Biochemist: The target is YcfA-like protein: MLGLGNGLCSVRRHVGRIRRTWERVINGEADANLDFDDVITLLMALGFRQRVRGSHHALMRPKLDRPLTLQRAGNKAKPYQVRQVRAVILAYNLDLEV

The starting binder is an antibody Fv: VH: EVQLQESGPSLVKPSQTLSLTCSVTGDSSSIVYWSWIRKFPGNKLEYMGYITSDGSTYYHPSLKSRISITRDTSKNQYYLQLNSVTTEDTATYYCASYPEDVWGAGTTVTVSS VL: DIVLTQSPATLSVTPGDSVSLSCRASQSVAAALHWYQQKSHESPRLLIKYAKIRDSGIPSRFSGSGSGTDFTLSINSVETEDFGMYFCQQLYVEAETFGGGTKLEIK

Co-folded model of the target and the binder:
Amino acid sequence: MLGLGNGLCSVRRHVGRIRRTWERVINGEADANLDFDDVITLLMALGFRQRVRGSHHALMRPKLDRPLTLQRAGNKAKPYQVRQVRAVILAYNLDLEV
Amino acid sequence: EVQLQESGPSLVKPSQTLSLTCSVTGDSSSIVYWSWIRKFPGNKLEYMGYITSDGSTYYHPSLKSRISITRDTSKNQYYLQLNSVTTEDTATYYCASYPEDVWGAGTTVTVSS
Amino acid sequence: DIVLTQSPATLSVTPGDSVSLSCRASQSVAAALHWYQQKSHESPRLLIKYAKIRDSGIPSRFSGSGSGTDFTLSINSVETEDFGMYFCQQLYVEAETFGGGTKLEIK
Repeated sequence: MLGLGNGLCSVRRHVGRIRRTWERVINGEADANLDFDDVITLLMALGFRQRVRGSHHALMRPKLDRPLTLQRAGNKAKPYQVRQVRAVILAYNLDLEV
Repeated sequence: EVQLQESGPSLVKPSQTLSLTCSVTGDSSSIVYWSWIRKFPGNKLEYMGYITSDGSTYYHPSLKSRISITRDTSKNQYYLQLNSVTTEDTATYYCASYPEDVWGAGTTVTVSS
Repeated sequence: DIVLTQSPATLSVTPGDSVSLSCRASQSVAAALHWYQQKSHESPRLLIKYAKIRDSGIPSRFSGSGSGTDFTLSINSVETEDFGMYFCQQLYVEAETFGGGTKLEIK
């Protein structure tokens, strides 16, 4: 849904969801209540590319020596997966780009 | 602000089951999971596993065949059960919360004939 | 399992000295490394989370650094209440592990 008239509002809603996921990951307030797909979308917005084989998502980025591997198990990310993402964000000072 | 307190027997015989309770008071609404950790004589810490608020568990592979972590949400209590204990299970046992890092005072369990 | 190796095993110092404690991981844990203090007859107390963020109420003389496999806890001007055991913990993978500890003792 990408309209130019209210397109700024639509872009803000999409960016707002990614930004909200970012904030929830960084603040640690919802480690058991984040959707797996939202975590993947956040990583893609942080510049990762993914390869998917079955339930395994390999997330790669130029600064990382090895992939961040996340295994899907239902709709929610597991707490340790959110923690892995937070740890990588903090270690590499990753930030959302426009 | 959450407070945790372990309780249970201080002496268990070999081959028996060790059962401990973690009682939680205060506001636990932000807690994601509750862990059991033990400290052996000689100051070695071992992470045993956790249970989330919705009942999902993780057990360290070295204990997987012997450990069970359960809960009673109406009592705000979390339970550790360790089967077939030996003298090597002698330790101080702690429960702890995540992401607000609060530990109980610990309870020392001796496994001896 | 990810093995955390702490060094030195024991560190004997005089109050007022500044010290550094090392924790090395057998594989990268990114920034998912916490530091704990445990004094005699007390529970572990979280000092530093995610390598370098002081937990609430922790004095500024404690600081952490590092990422990946090499981590350092620094204590600037050790005080008498700082003596005790120090542990690192990785929580990068689900199978969390602790280091063997460093004992900080009075010289």

Where do they meet?

Structural biologist: At the target's D31–A32 loop and the helical stretch from P79 to A91. Binder residues carry HC or LC, for heavy or light chain, and unprefixed residues are the target's. Numbering runs sequentially along each chain. All structures and outcomes here are predicted, not measured.

Biochemist: HC V32 contacts D31, A32 and P79, while LC A30 contacts A87 and V88. Do HC V32D and LC A30V together improve, impair or maintain binding?

Structural biologist: They likely improve it, making this the incumbent, the best design so far and the base for further substitutions. HC D32 hydrogen-bonds to D31's backbone, despite their like charges, and LC V30 puts more hydrocarbon against A87 and V88. Either could be responsible.

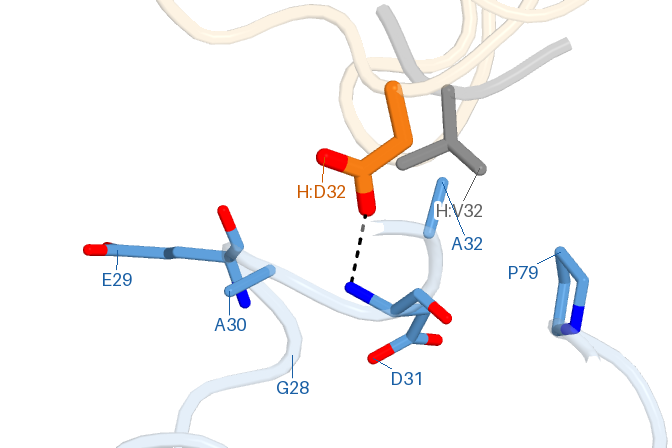
HC V32D near A30, D31 and A32, with the old side chain gray, the new orange and target residues blue. The close-ups each come from a single predicted structure, whose polar contacts are dashed; some don't hold up in repeat predictions, and the text doesn't count them.

Biochemist: LC A31 touches A87, LC Y50 hydrogen-bonds to R86 and meets A87 and L90, and LC E94 salt-bridges K78. Does the variant with LC A31F, LC Y50D and LC E94I outperform the incumbent?

Structural biologist: No, it is predicted to underperform badly, with no reliable placement. Crowding, lost aromatic packing or the missing salt bridge could each contribute.

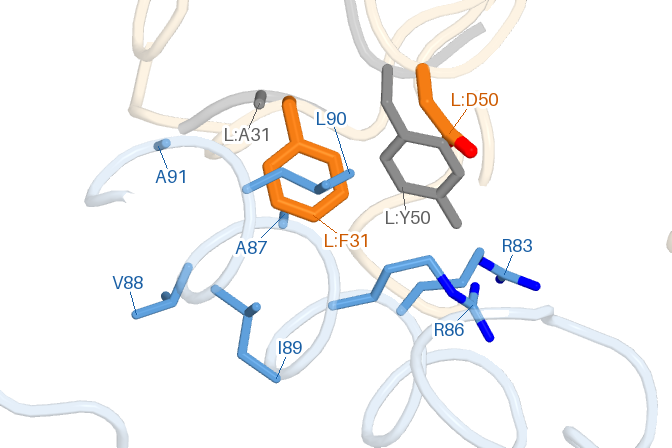
LC A31F and LC Y50D, laid onto the earlier pose near R86, A87 and L90.

Biochemist: LC L91 holds R83 through packing and a backbone hydrogen bond, and LC E94 meets K78 and Y80. Tell me whether LC L91Y with LC E94L gains or loses affinity.

Structural biologist: Predicted affinity falls sharply. The geometry is uncertain, but a ring may fit poorly beside R83, and leucine cannot pair with K78's charge.

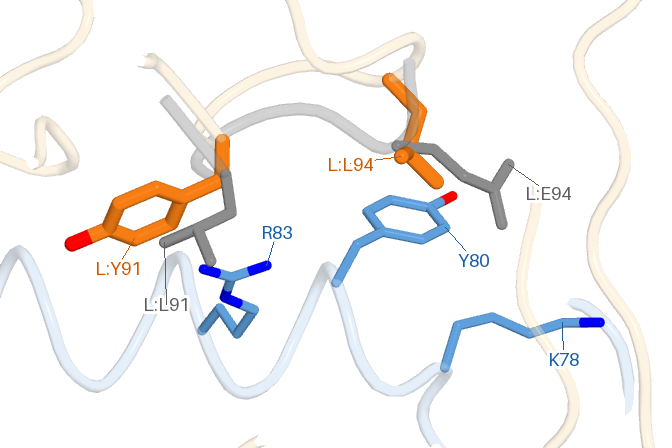
LC L91Y and LC E94L with K78, Y80 and R83.

Biochemist: LC V30 rests against A87 and V88. Is LC V30E a gain-of-affinity substitution?

Structural biologist: No, it greatly reduces computed affinity. No convincing complex emerges, probably because burying a carboxylate on this nonpolar patch strips away its water without compensation.

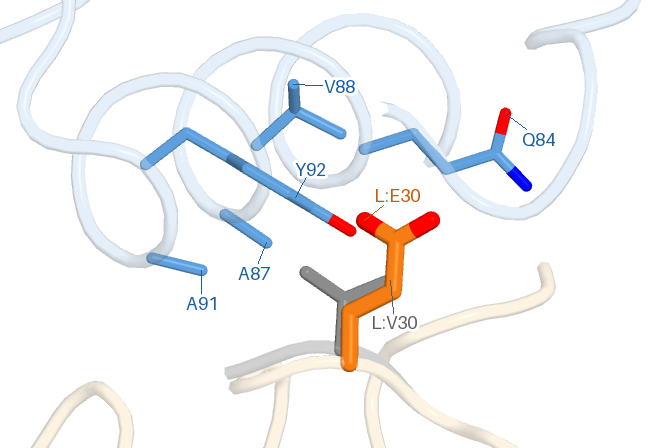
LC V30E, laid onto the earlier pose beside A87 and V88.

Biochemist: HC P99 touches G28, and LC Y92 lies on Q84 and A87. Estimate how HC P99E with LC Y92E affects binding.

Structural biologist: It likely impairs binding severely, and the docking is unresolved. Losing either proline's rigidity or tyrosine's broad face might explain it.

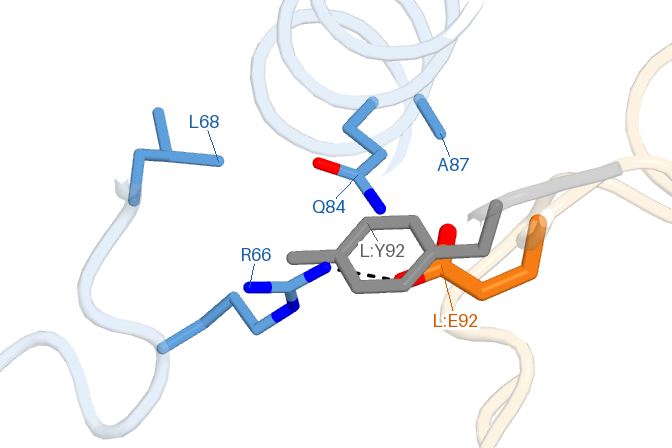
LC Y92E with L68, Q84 and A87.

Biochemist: LC L91 lies against R83, which LC E96 salt-bridges. Does LC L91G with LC E96D beat the incumbent?

Structural biologist: No, it falls far behind in the predictions, without a trustworthy pose. Glycine removes packing and aspartate shortens the acid's reach, so both may loosen the hold on R83.

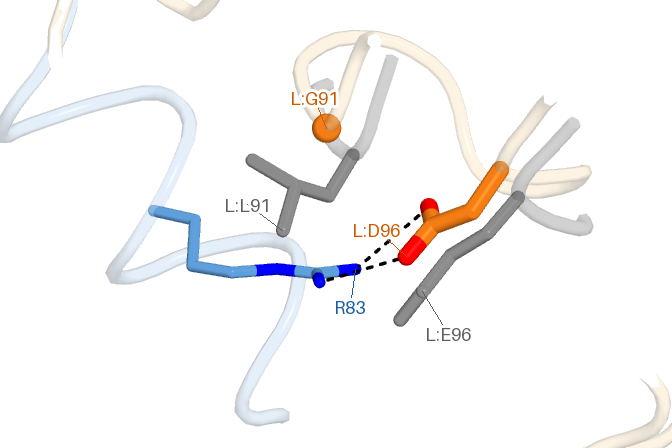
LC L91G and LC E96D around R83.

Biochemist: LC Y92 contacts Q84 and A87, its backbone hydrogen-bonded to Q84. Does LC Y92W gain or lose affinity?

Structural biologist: It gains predicted affinity and becomes the incumbent. Tryptophan keeps those interactions and also reaches L68 and V88, so its larger ring probably buries more hydrophobic surface.

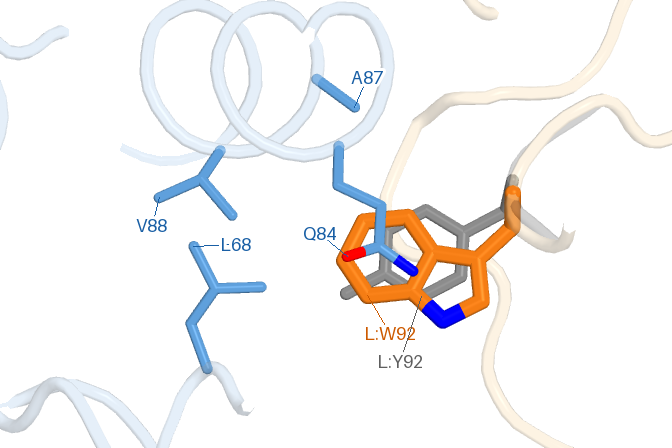
LC Y92W with L68, Q84, A87 and V88.

Biochemist: HC P99 now only grazes G28. Does HC P99F raise affinity?

Structural biologist: No, modelled affinity drops steeply. Phenylalanine contacts G28 and R86, while HC Y98 leaves R83. The contacts hardly explain so large a loss; perhaps proline shapes this CDR-H3 loop.

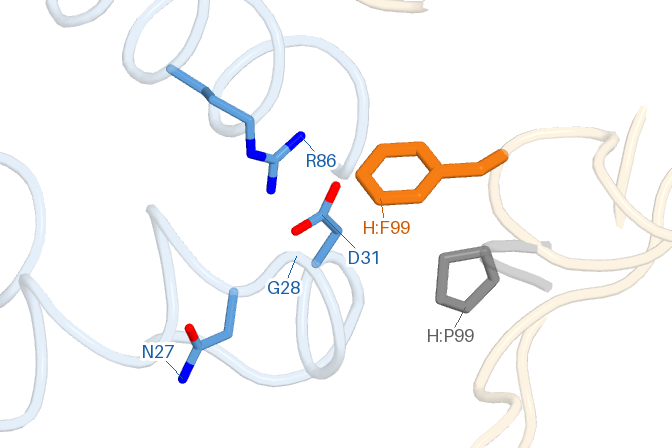
HC P99F near G28 and R86.

Biochemist: HC Y98 hydrogen-bonds to D31 and leans on R83. Estimate whether HC Y98E improves, impairs or maintains binding.

Structural biologist: Likely impairs. Glutamate finds no lasting contact, and D31 may repel it.

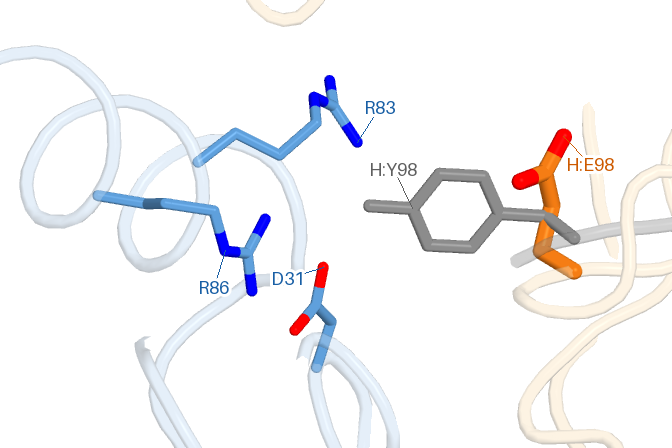
HC Y98E with D31, R83 and R86.

Biochemist: HC I31 has no stable partner, HC Y98 meets D31 and R83, and LC V93 brushes Y80. Do HC I31S, HC Y98G and LC V93D together outperform the incumbent?

Structural biologist: No, they are predicted to perform alike, so the incumbent stays. HC G98 loses the tyrosine's contacts, but HC S30 meets E29, and new backbone hydrogen bonds include one from LC D93 to R83. These may compensate, or the ring may be dispensable.

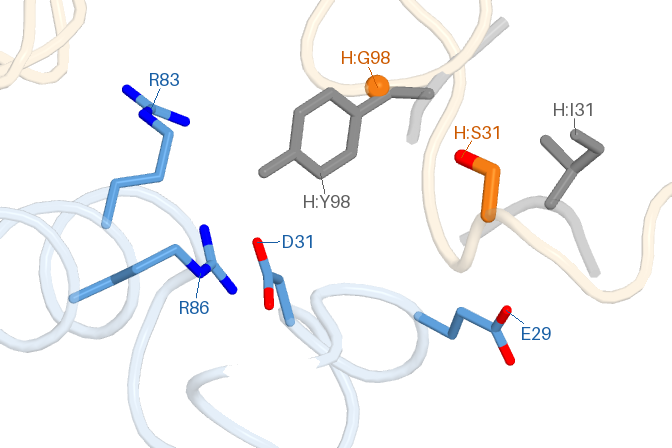
HC Y98G and HC I31S with E29, D31 and R83.

Biochemist: Take LC V93D alone, at that glancing contact with Y80. Does it gain or lose affinity?

Structural biologist: Neither; expected affinity is about unchanged. Aspartate only skims Y80 and R83, apparently too lightly to matter.

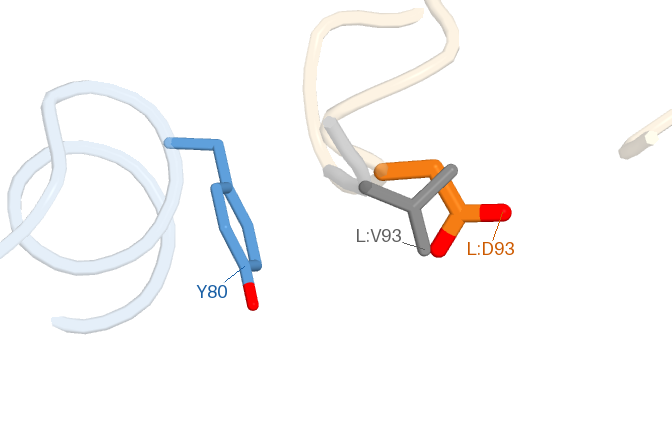
LC V93D beside Y80.

Biochemist: HC D32 bonds to D31's backbone, LC W92 covers the patch around V88, and LC E96 pairs with R83. Do HC D32A, LC W92P and LC E96D bring an affinity gain?

Structural biologist: No, a large predicted loss. The binder docks differently, with HC A32 on P62, LC P92 barely reaching R49 and Q50, and LC D96 salt-bridging R49. Presumably too little support remains for the original arrangement.

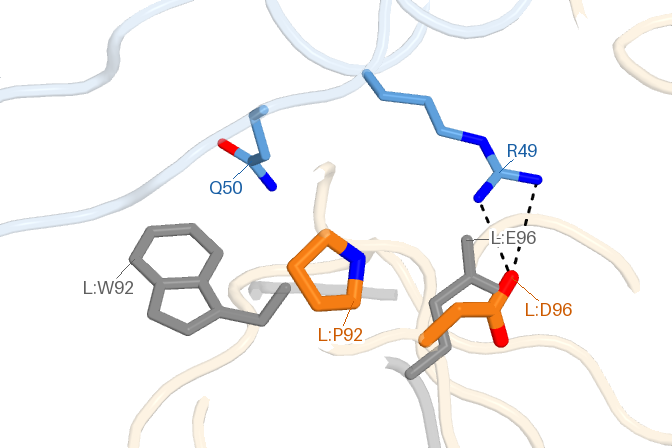
LC W92P and LC E96D near R49 and Q50, with the old binder laid onto the new pose.

Biochemist: LC L91 sits on R83, and LC V93 grazes Y80. Estimate the effect of LC L91V with LC V93D.

Structural biologist: They likely maintain binding and are not kept. Valine preserves the packing and backbone bond to R83, suggesting a smaller aliphatic residue suffices.

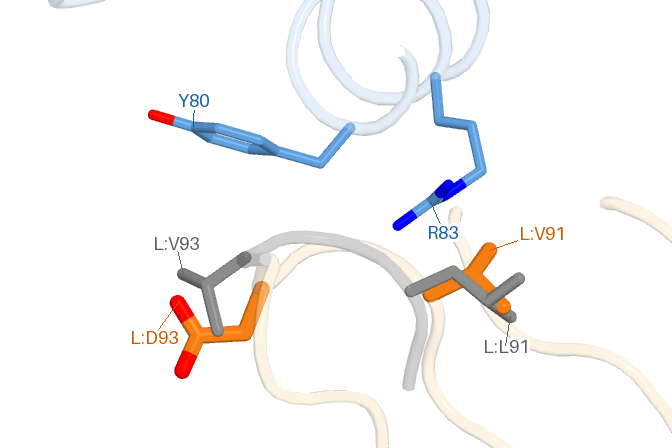
LC L91V and LC V93D with Y80 and R83.

Biochemist: LC W92 spans L68, Q84, A87 and V88. Does LC W92N outperform the incumbent?

Structural biologist: No, it is computed to bind far worse. The backbone bond to Q84 survives but the packing disappears, which points to the ring as the important feature.

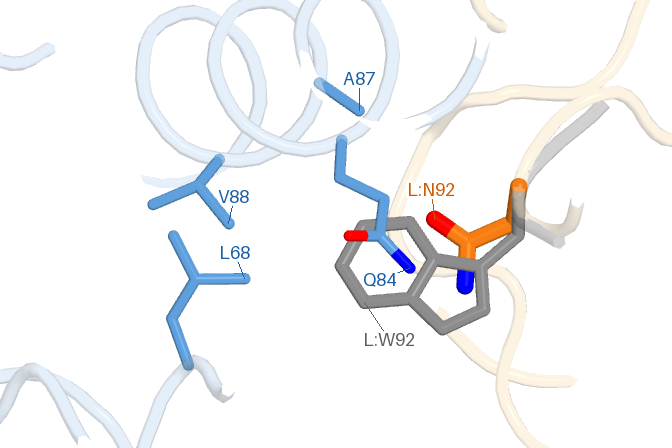
LC W92N with L68, Q84, A87 and V88.

Biochemist: HC I31 and HC Y58 lack persistent contacts, and LC V93 just reaches Y80. Tell me whether combining HC I31S, HC Y58F and LC V93D gains or loses affinity.

Structural biologist: Neither, by prediction, and the incumbent stands. All three stay peripheral. New contacts with R66 may offset HC Y98 letting go of D31.

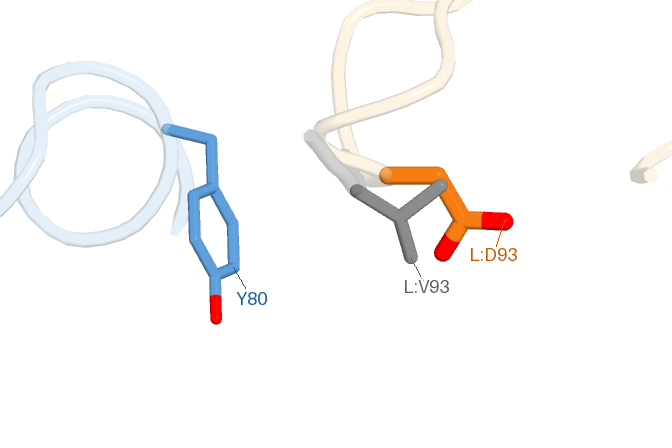
LC V93D next to Y80.

Biochemist: LC L91 both touches and hydrogen-bonds to R83. Is LC L91F a gain-of-affinity substitution?

Structural biologist: No, it reduces modelled affinity. Phenylalanine still touches R83, but the backbone bond goes, and LC V30 and LC W92 lose A87. The ring's bulk may displace its neighbours.

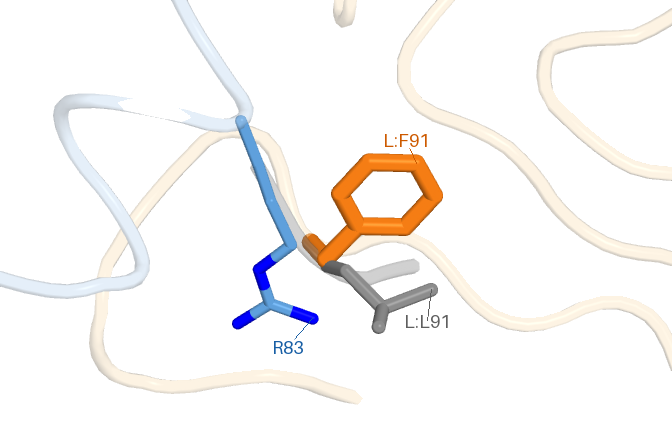
LC L91F beside R83.

Biochemist: HC T52 contacts A32, while HC Y58 and LC A95 have no steady partners. Do HC T52L, HC Y58F and LC A95L improve, impair or maintain binding?

Structural biologist: They likely improve it, and all are kept. HC L52 now lies against P79, a plausible hydrophobic match. The other two still make no lasting contact, though they could help indirectly, so the credit cannot be assigned.

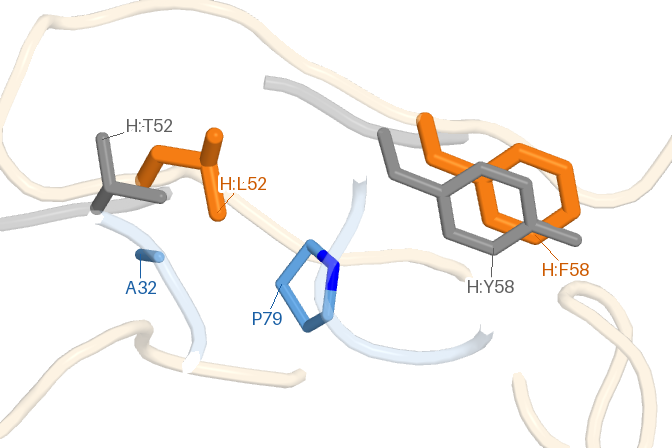
HC T52L and HC Y58F with A32 and P79.

Biochemist: Which design is best overall?

Structural biologist: That one, predicted to bind far better than the start. It carries HC V32D, HC T52L, HC Y58F, LC A30V, LC Y92W and LC A95L: VH: EVQLQESGPSLVKPSQTLSLTCSVTGDSSSIDYWSWIRKFPGNKLEYMGYILSDGSTFYHPSLKSRISITRDTSKNQYYLQLNSVTTEDTATYYCASYPEDVWGAGTTVTVSS VL: DIVLTQSPATLSVTPGDSVSLSCRASQSVVAALHWYQQKSHESPRLLIKYAKIRDSGIPSRFSGSGSGTDFTLSINSVETEDFGMYFCQQLWVELETFGGGTKLEIK

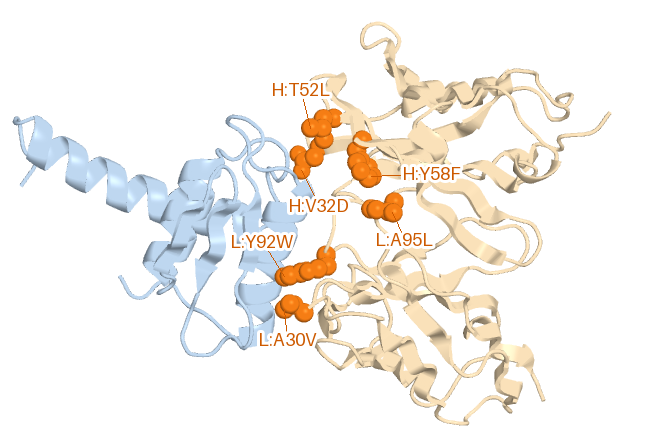
The final complex, with the target pale blue, the binder pale orange and side chains changed from the start as orange spheres.

Biochemist: What does this target want from a binder?

Structural biologist: The predictions favor hydrophobic cover around A87 and V88: a large aromatic at LC 92, where tryptophan has the clearest support, and a small nonpolar residue such as valine at LC 30. Around R83, they favor leucine or valine at LC 91 and glutamate at LC 96. LC E94 pairs with K78, LC Y50 bonds to R86, HC D32 holds the backbone of D31 and HC L52 covers P79, although these, like LC E96, are varied only in combinations.

The predictions argue against glutamate at LC 30 or HC 98, aromatics at LC 91, losing the aromatic ring at LC 92, and replacing HC P99.